The starting design is an 85-residue helical minibinder, modelled against an HTH hxlR-type domain-containing protein from Bacteroidota. The target sequence may be just one domain of that protein.

Target sequence: MKRTEFKSCSCAMQRSMGILGTRWKPVIIYTLRDRKARFGQLDAMIEHISRKVLTTSLKELEEDGIIFREEFKELPPRVEYSLTGKGKALIPIMCQLAKWNEDFYEEPEMAMV

Starting binder sequence: SDPAELREIGNFFGGLGAIYRVAQANLERGLTPEAVDAALDRVVREAEGDRFIDAMADAFRREARRNPDDPASLLRLYERIMASQ

Modelled complex:
């Protein structure tokens, strides 16, 4: 199934929402913020993600240049995932958005009324 | 991170994306206020009580009723909220 491109908005906004506006990709990116991980480690750390969804999400994140996939010569081969520079740049953006949630919740925004 | 933190992250970002898609659908197809409500009910349910998503959904329900004939109103609201924070 192909990812659907949203219409009538800037291409940058549409691409950002295709990554950050999803259930699982932000969780994967955040989990990799300070580590490399193998598939099984990600599967164990991220509760309730199916292996199919994890596989698809990792492939899409790699295609979008957000993560590296490294395969090491071993028997069996060891595969590790890590953030690219582009992927690391998303972490402070995600943290700023999460700070909104905390600030709004603890100190309700009166201007939104 | 613990599983609860990761769940909260998924709920928040998934909710932001889902609300964006409602705004885009309204721009592209012109949703009735009732259709906006139904879509946002699903978003709020899937966000599992995230208070920001709940508040944003409520703002979107009000906007859809206030400006039912303006297909860009929800997307402009989205952009204002994102810029103001």
């Amino acid at each position: 199934m192909k990812r659907t491109e949203f219409k009538s908005c800037s291409c940058a906004m549409q691409r950002s929402m295709g990554i950050l506006g999803t259930r699982w990709k932000p969780v994967i990116i955040y989990t990799l913020r300070d580590r490399k991980a193998r598939f099984g480690q990600l599967d164990a750390m991220i509760e309730h993600i199916s292996r199919k969804v994890l596989t698809t999400s990792l492939k899409e994140l790699e295609e979008d240049g957000i993560i590296f996939r490294e395969e090491f010569k071993e028997l069996p081969p060891r595969v590790e995932y890590s953030l690219t520079g582009k992927g690391k740049a998303l972490i402070p953006i995600m943290c700023q958005l999460a700070k909104w949630n905390e600030d709004f919740y603890e100190e309700p925004e009166m201007a939104m009324v | 991170s613990d599983p609860a933190e990761l769940r909260e992250i998924g709920n928040f970002f998934g909710g932001l994306g889902a609300i964006y898609r409602v705004a885009q659908a309204n721009l592209e197809r012109g949703l009735t206020p009732e259709a906006v409500d139904a879509a946002l009910d699903r978003v709020v349910r899937e966000a599992e009580g995230d208070r920001f998503i709940d508040a944003m959904a409520d703002a979107f329900r009000r906007e859809a009723r206030r400006n039912p004939d303006d297909p860009a109103s929800l997307l402009r609201l989205y952009e204002r909220i994102m810029a103001s924070q």

The structures and binding outcomes described here are all predictions, with no affinity measurements behind them.

Binder helix 1 provides most of the interface. Its Leu6 and Ile9 lie on a patch formed by target Pro26, Val27 and Tyr30. Further along, binder Phe12 rests on target Leu97 and Asn101, binder Phe13 sits among target Leu20, Pro26, Met94 and Leu97, and binder Tyr20 covers target Met13 and Met17. Around these largely nonpolar contacts, binder Ser1, Glu5, Asn11 and Arg21 hydrogen-bond to target Arg33, Tyr30, Arg23 and the Gly21 backbone, respectively. Near the start of helix 3, binder Asp50, Arg51 and Phe52 meet the target surface around Trp100, Asn101 and Tyr105.

Every substitution below is in the binder. Each mutant is built on the running best, initially the starting design, and compared with it.

## Mutant 1: Phe12Gln

Phe12Gln gives a much poorer predicted binder. The phenyl ring lies against target Leu97 and Asn101, whereas the glutamine mutant cannot be placed on the target with confidence. A flexible, polar amide is probably a poor replacement for a broad nonpolar face beside a leucine.

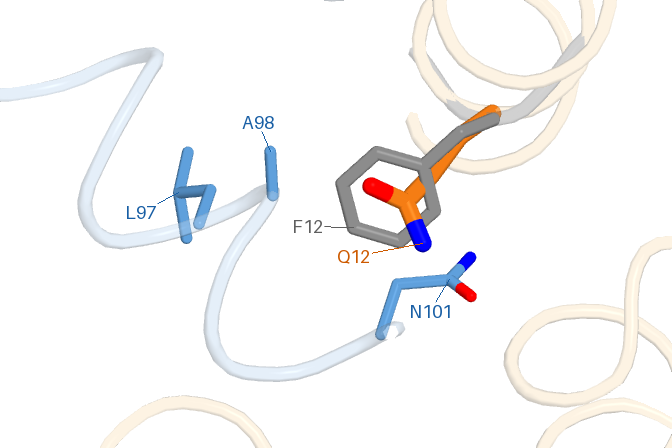
Phe12Gln laid onto the earlier pose, with the old side chain gray, the new one orange, and target Leu97, Ala98 and Asn101 blue. These views use one predicted model apiece and draw its polar contacts as dashes; some don't hold up in repeat predictions, and the text doesn't count them.

## Mutant 2: Arg7Glu and Phe13Ile

With Arg7Glu and Phe13Ile together, predicted binding is reduced. Binder Arg7 only grazes target Arg23 and His48, while Phe13 occupies the hydrophobic pocket of target Leu20, Pro26, Met94 and Leu97. The mutant has no reliable pose. The shorter, branched isoleucine may underfill that pocket, though its effect cannot be separated from the charge reversal.

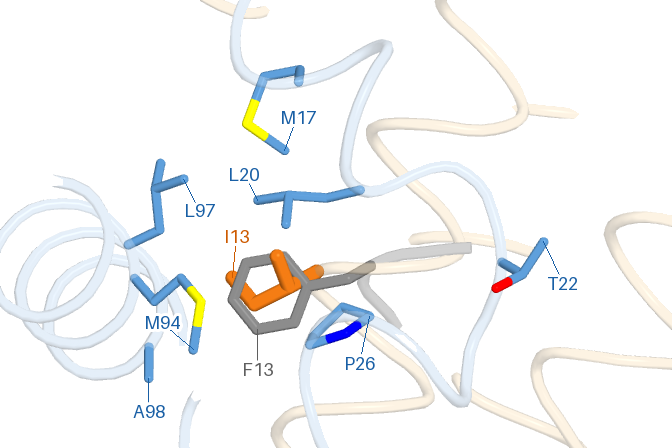
Phe13Ile, with target residues including Leu20, Pro26, Met94 and Leu97.

## Mutant 3: Phe52Ala

The Phe52Ala mutant is a much better predicted binder and becomes the running best. In helix 3, the phenylalanine contacts target Trp100 and Asn101; the alanine lies against Asn101 and Phe104. Helix 1 also gains, as binder Ile9 reaches target Val27 and binder Phe12 reaches target Trp100. This suggests that the bulky ring, despite making contacts of its own, keeps the rest of the binder from settling.

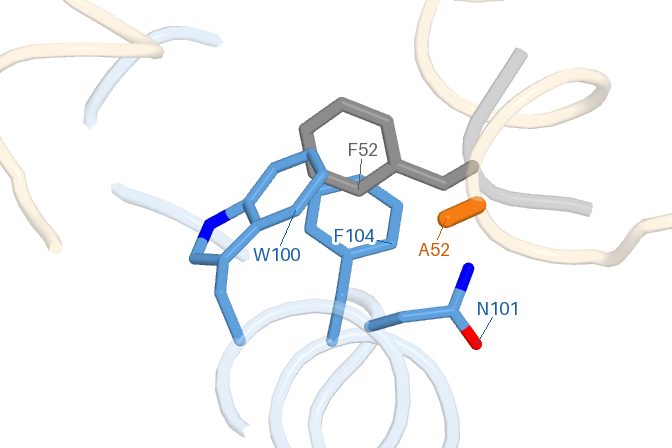
Phe52Ala beside target Trp100, Asn101 and Phe104.

## Mutant 4: Glu5Met and Phe13Leu

Combining Glu5Met with Phe13Leu greatly reduces predicted binding. Methionine still touches target Tyr30 but lacks the glutamate's hydrogen bond. Leucine keeps target Pro26 and Leu97 and falls short of Leu20 and Met94. Binder Ile9 also loses target Pro26 and Val27, and binder Ala52 loses target Asn101. An underfilled pocket could loosen the interface in this way, but this pair alone cannot assign the cause.

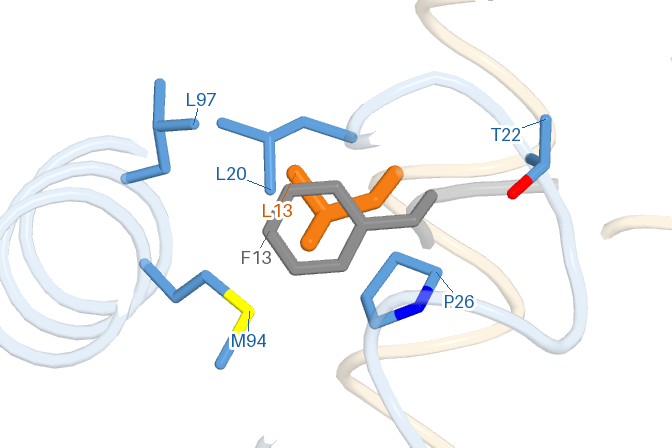
Phe13Leu among target Leu20, Thr22, Pro26, Met94 and Leu97.

## Mutant 5: Phe12Ala and Gln24Thr

Phe12Ala paired with Gln24Thr makes a far poorer predicted binder. No dependable pose emerges. In the running best, Phe12 spans target Leu97, Trp100 and Asn101, a surface that a methyl group cannot cover, while Gln24 merely brushes target Gln14. Loss of the ring is the likelier cause, in line with Phe12Gln.

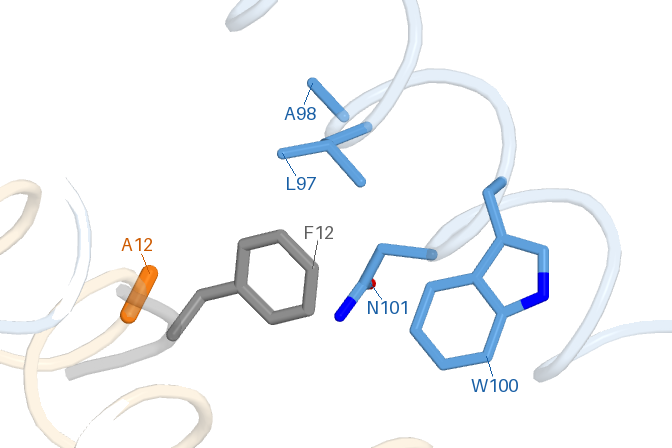
Phe12Ala laid onto the earlier pose, with target Leu97, Ala98, Trp100 and Asn101.

## Mutant 6: Ile9His

Predicted binding is sharply reduced by Ile9His. Isoleucine fits against target Pro26, Val27 and Tyr30, but histidine contacts target Ala98 instead, and the binder shifts. Binder Ser1 and Glu5 lose their hydrogen bonds to target Arg33 and Tyr30, and binder Pro3 leaves target Glu47. The polar ring seems ill suited to a nonpolar patch that helps hold the binder's N-terminal end in place.

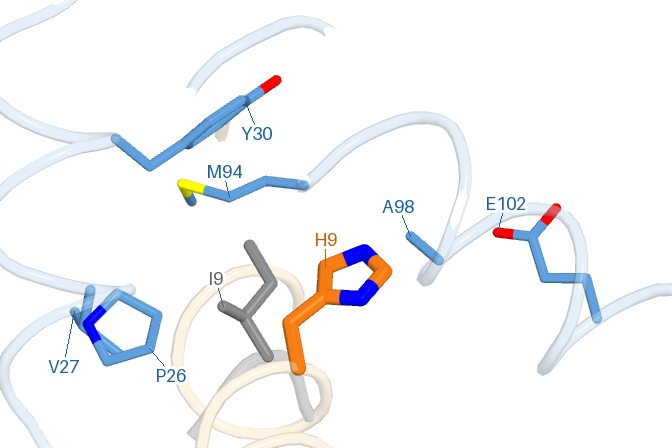
Ile9His, with target residues including Pro26, Val27, Tyr30 and Ala98.

## Mutant 7: Tyr78Phe

Tyr78Phe improves predicted binding and is carried forward with Phe52Ala. The tyrosine in helix 4 has only marginal contact with target Met13 and Met17. Phenylalanine settles against both, and binder Leu16 now meets Met17 too. Removing the hydroxyl plausibly lets the ring approach the methionines without burying a polar group.

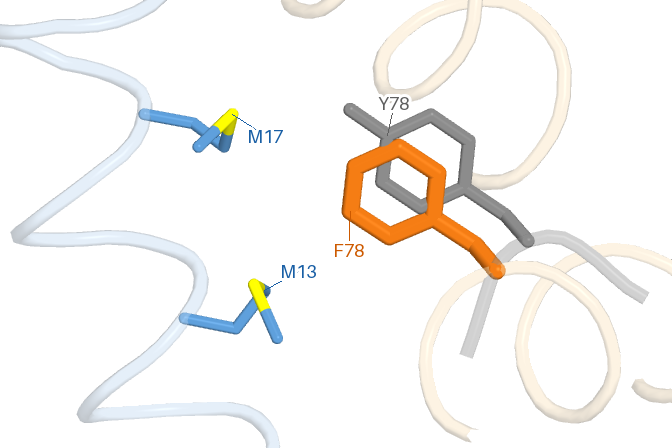
Tyr78Phe beside target Met13 and Met17.

## Mutant 8: Gly14Phe and Leu16His

The mutant carrying Gly14Phe and Leu16His is a much poorer predicted binder. Its placement is uncertain. Binder Gly14 skims the target loop of Gly21, Thr22 and Arg23, where a phenyl ring may have no room. Binder Leu16 rests on target Met17, which probably suits leucine better than polar histidine. Either substitution could be responsible.

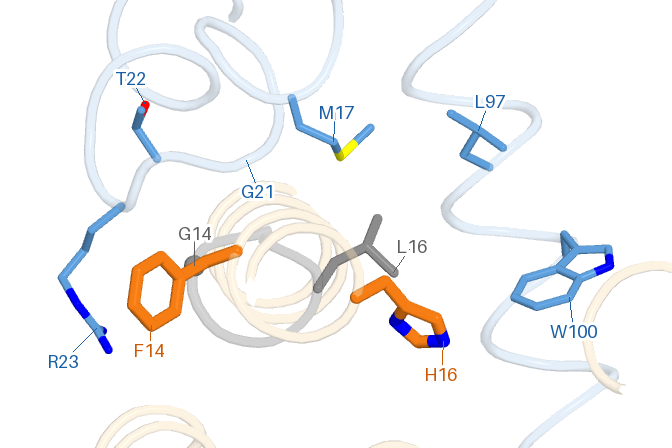
Gly14Phe and Leu16His, with target residues including Met17, Gly21, Thr22 and Arg23.

## Mutant 9: Tyr20Phe

Tyr20Phe leaves predicted binding essentially unchanged and is not kept. Both rings lie on target Met13, Gln14 and Met17. The hydrogen bond to the Gln14 backbone disappears with the hydroxyl, while binder Arg76 picks up target Phe6. Ring packing appears to matter more here than the hydrogen bond, although the new contact may offset a small loss.

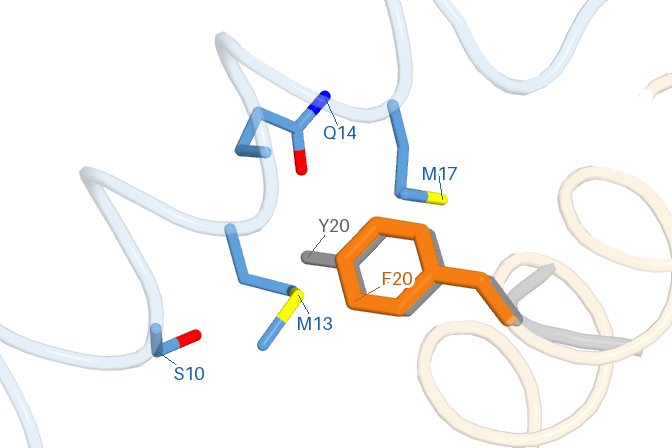
Tyr20Phe next to target Ser10, Met13, Gln14 and Met17.

## Mutant 10: Ile81Trp

With Ile81Trp, predicted binding is about the same, so isoleucine stays. The larger side chain in helix 4 keeps target Trp100 and extends to Phe104. Binder Met82 gains contact with target Trp100, but binder Gln85 loses target Leu97. The added bulk seems to redistribute packing without a net benefit.

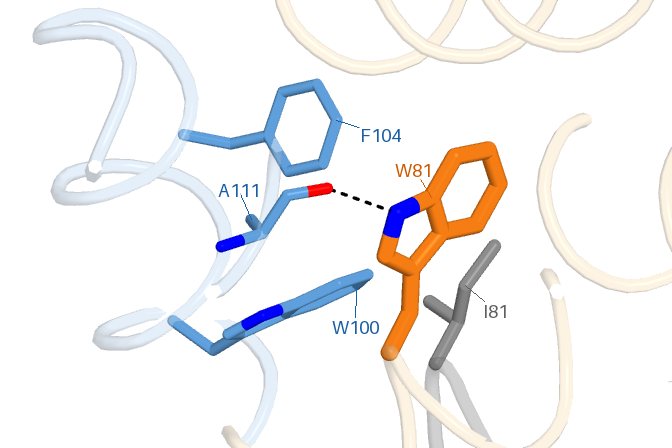
Ile81Trp near target Trp100, Phe104 and Ala111.

## Mutant 11: Val22Ile

Val22Ile makes no appreciable difference to predicted binding and is left behind. Although this position is on helix 1, neither side chain keeps contact with the target, so the extra carbon presumably has nothing to engage.

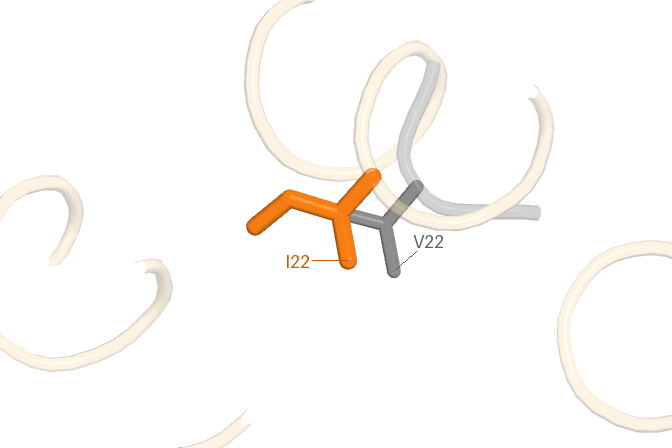
Val22Ile, with no target residue close enough to be drawn.

## Mutant 12: Asn11Thr and Tyr20Arg

Asn11Thr with Tyr20Arg yields a poorer predicted binder. Threonine loses the asparagine's hydrogen bond to target Arg23. Arginine retains only target Met17, giving up the tyrosine's contacts with Met13 and Gln14, and binder Phe78 and Met82 also leave target Met13. A new salt bridge from binder Arg62 to target Glu107 and a hydrogen bond from the binder's Gln85 backbone to target Gln96 evidently do not compensate. Both substitutions remove contacts, so both may contribute.

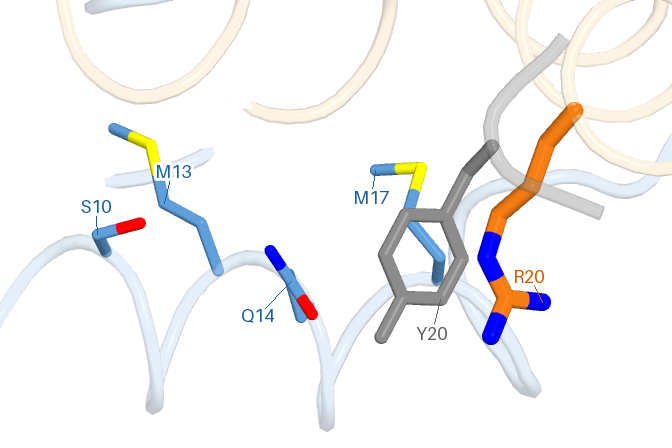
Tyr20Arg beside target Ser10, Met13, Gln14 and Met17.

## Mutant 13: Leu75Ile

Predicted binding holds about level with Leu75Ile, and the running best keeps its leucine. Neither isomer makes a lasting target contact from this helix 4 position, which probably explains why moving the branch point matters so little.

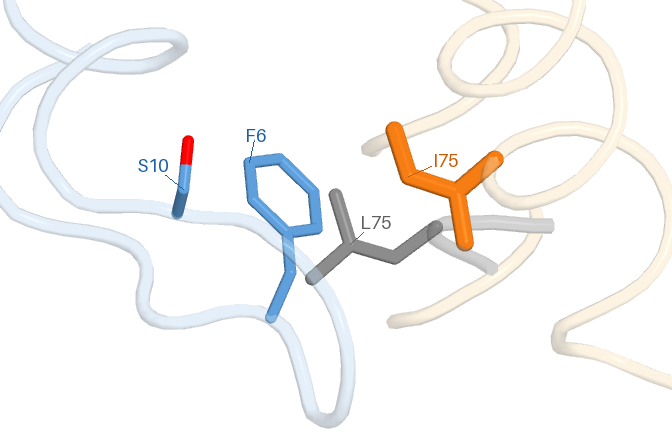
Leu75Ile, shown with target Phe6 and Ser10.

## Mutant 14: Ala55Arg

The Ala55Arg mutant is a comparable predicted binder and does not replace the running best. Alanine in helix 3 already touches target Phe104; arginine keeps that contact and adds a hydrogen bond to the same residue's backbone. The cost of ordering and partly desolvating a long, charged side chain may cancel the gain.

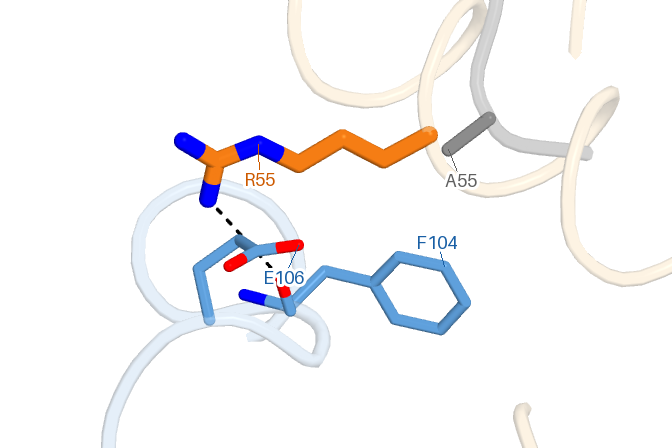
Ala55Arg next to target Phe104 and Glu106.

## Mutant 15: Phe13Lys and Arg21Asn

Together, Phe13Lys and Arg21Asn greatly reduce predicted binding. The mutant finds no convincing position on the target. In the earlier pose, lysine would bring a charge into the hydrophobic pocket that binder Phe13 fills, and asparagine may be too short to keep the arginine's hydrogen bond to the target Gly21 backbone. Their separate effects are unresolved.

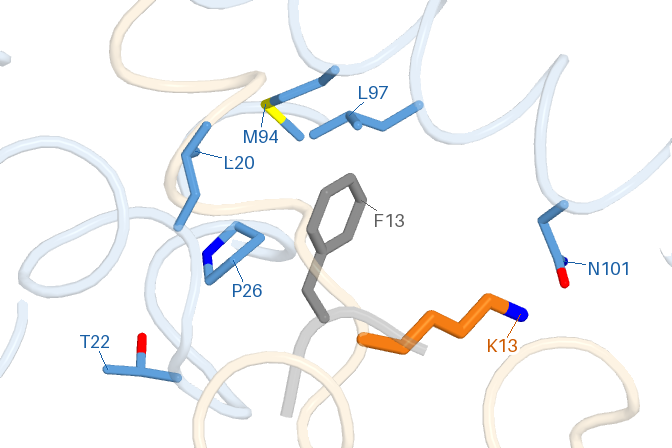
Phe13Lys laid onto the earlier pose, with target residues including Leu20, Pro26, Met94 and Leu97.

## Mutant 16: Phe13His

Phe13His on its own makes a far poorer predicted binder. The ring's fit among target Leu20, Pro26, Met94 and Leu97 gives way to an uncertain pose. Histidine is flat and aromatic but smaller and more polar, so a ring alone appears insufficient. Read alongside the isoleucine, leucine and lysine mutants, this suggests that the pocket needs both the size and the hydrophobicity of phenylalanine.

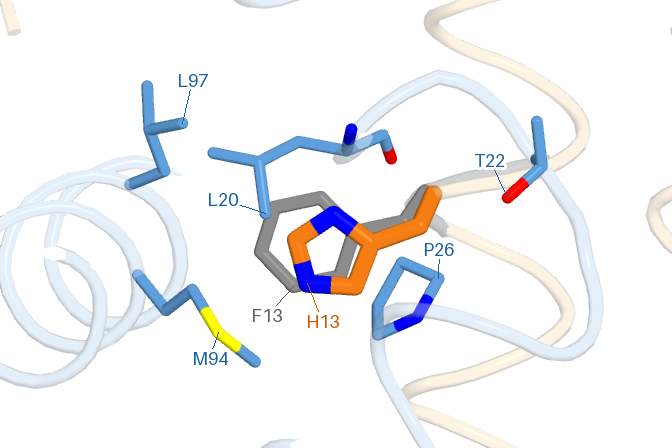
Phe13His laid onto the earlier pose, among target Leu20, Thr22, Pro26, Met94 and Leu97.

## Mutant 17: Ile9Leu and Asp50Ala

With Ile9Leu and Asp50Ala, predicted binding is improved, and both enter the running best. Leucine keeps target Val27 and Tyr30 but leaves Pro26. In the binder loop, residue 50 only grazes target Asn101 before and after. Elsewhere, binder Phe12 gains target Ala98 and binder Ala59 gains target Met110, while binder Arg51 leaves target Tyr105 and hydrogen-bonds through its own backbone to target Asn101. A subtle reseating may explain the improvement, but neither substitution can be credited alone.

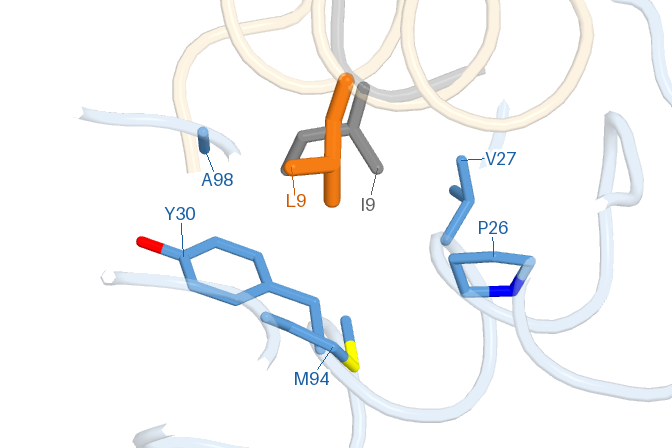
Ile9Leu, with target Pro26, Val27, Tyr30, Met94 and Ala98.

## Mutant 18: Glu5Met

Glu5Met alone leaves predicted binding effectively unchanged and is not adopted. It trades a hydrogen bond to target Tyr30 for packing against that residue, and either seems acceptable. This points to Phe13Leu as the main liability in mutant 4, although the surrounding design has since changed.

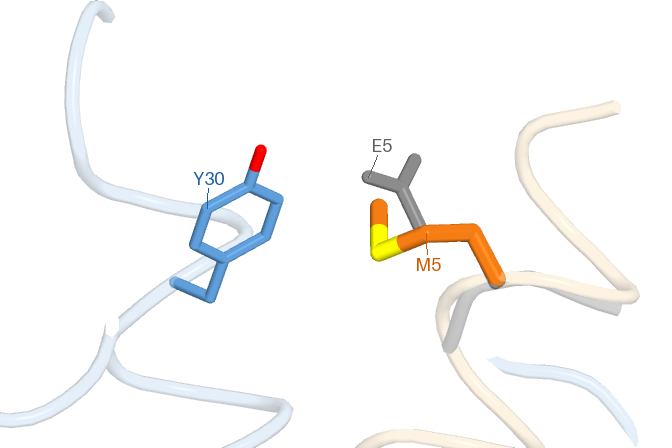
Glu5Met beside target Tyr30.

## Mutant 19: Gly17Trp and Tyr20Lys

Gly17Trp plus Tyr20Lys produces a much poorer predicted binder. No trustworthy pose remains. Binder Gly17 lightly touches target Met17 and Gly21, probably leaving little space for an indole. Lysine meanwhile removes the ring that covers target Met13, Gln14 and Met17, along with its hydrogen bond. Crowding, lost packing or both could account for the result.

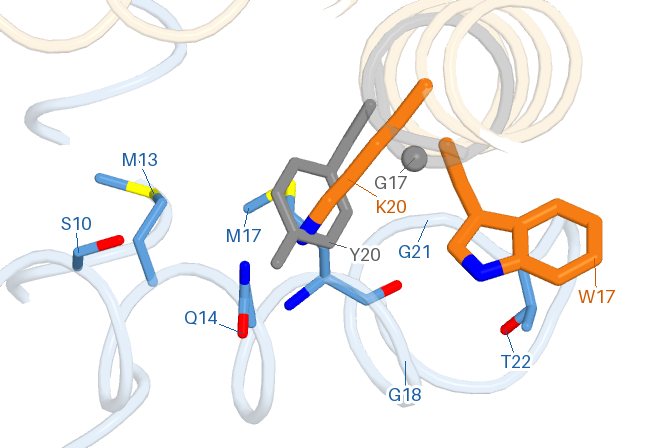
Gly17Trp and Tyr20Lys, with target residues including Met13, Gln14, Met17 and Gly21.

## The resulting design

The overall best is mutant 17, which carries Ile9Leu, Asp50Ala, Phe52Ala and Tyr78Phe. It is a much better predicted binder than the starting design, and its interface is modelled with confidence.

Final binder sequence: SDPAELRELGNFFGGLGAIYRVAQANLERGLTPEAVDAALDRVVREAEGARAIDAMADAFRREARRNPDDPASLLRLFERIMASQ

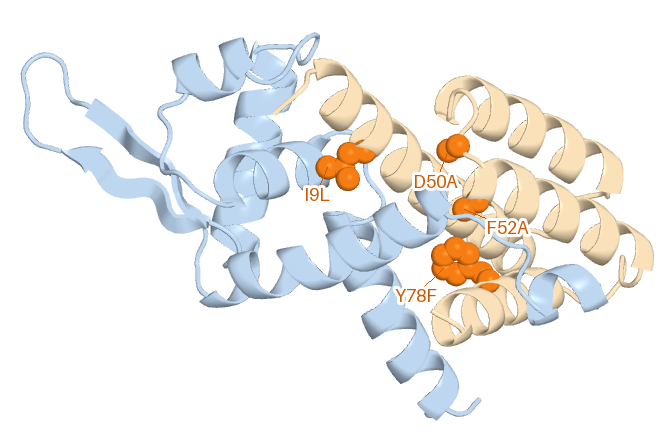
The whole final complex, with the target pale blue, the binder pale orange and the side chains that differ from the start as orange spheres.

## What this target wants from a binder

The predictions favor a helix with a closely fitted hydrophobic face. Binder position 13 prefers phenylalanine in the pocket of target Leu20, Pro26, Met94 and Leu97, and position 12 prefers another across target Leu97, Ala98, Trp100 and Asn101. Binder position 9 suits an aliphatic leucine or isoleucine against target Val27 and Tyr30. Target Met13 and Met17 favor aromatic partners: tyrosine or phenylalanine at binder position 20, and phenylalanine at 78. At binder position 52, facing target Trp100, Asn101 and Phe104, a small alanine is much preferred to phenylalanine.

The same predictions argue against polar replacements at binder positions 9, 12 and 13. With less certainty, because the substitutions come in pairs, they also discourage smaller nonpolar residues at 12 and 13, histidine at 16, positive charge at 20, and large rings in place of Gly14 or Gly17. Binder positions 5, 22, 55, 75 and 81 tolerate the substitutions tried without benefiting. Overall, predicted binding responds more to nonpolar side chains of the right size than to an individual hydrogen bond gained or lost.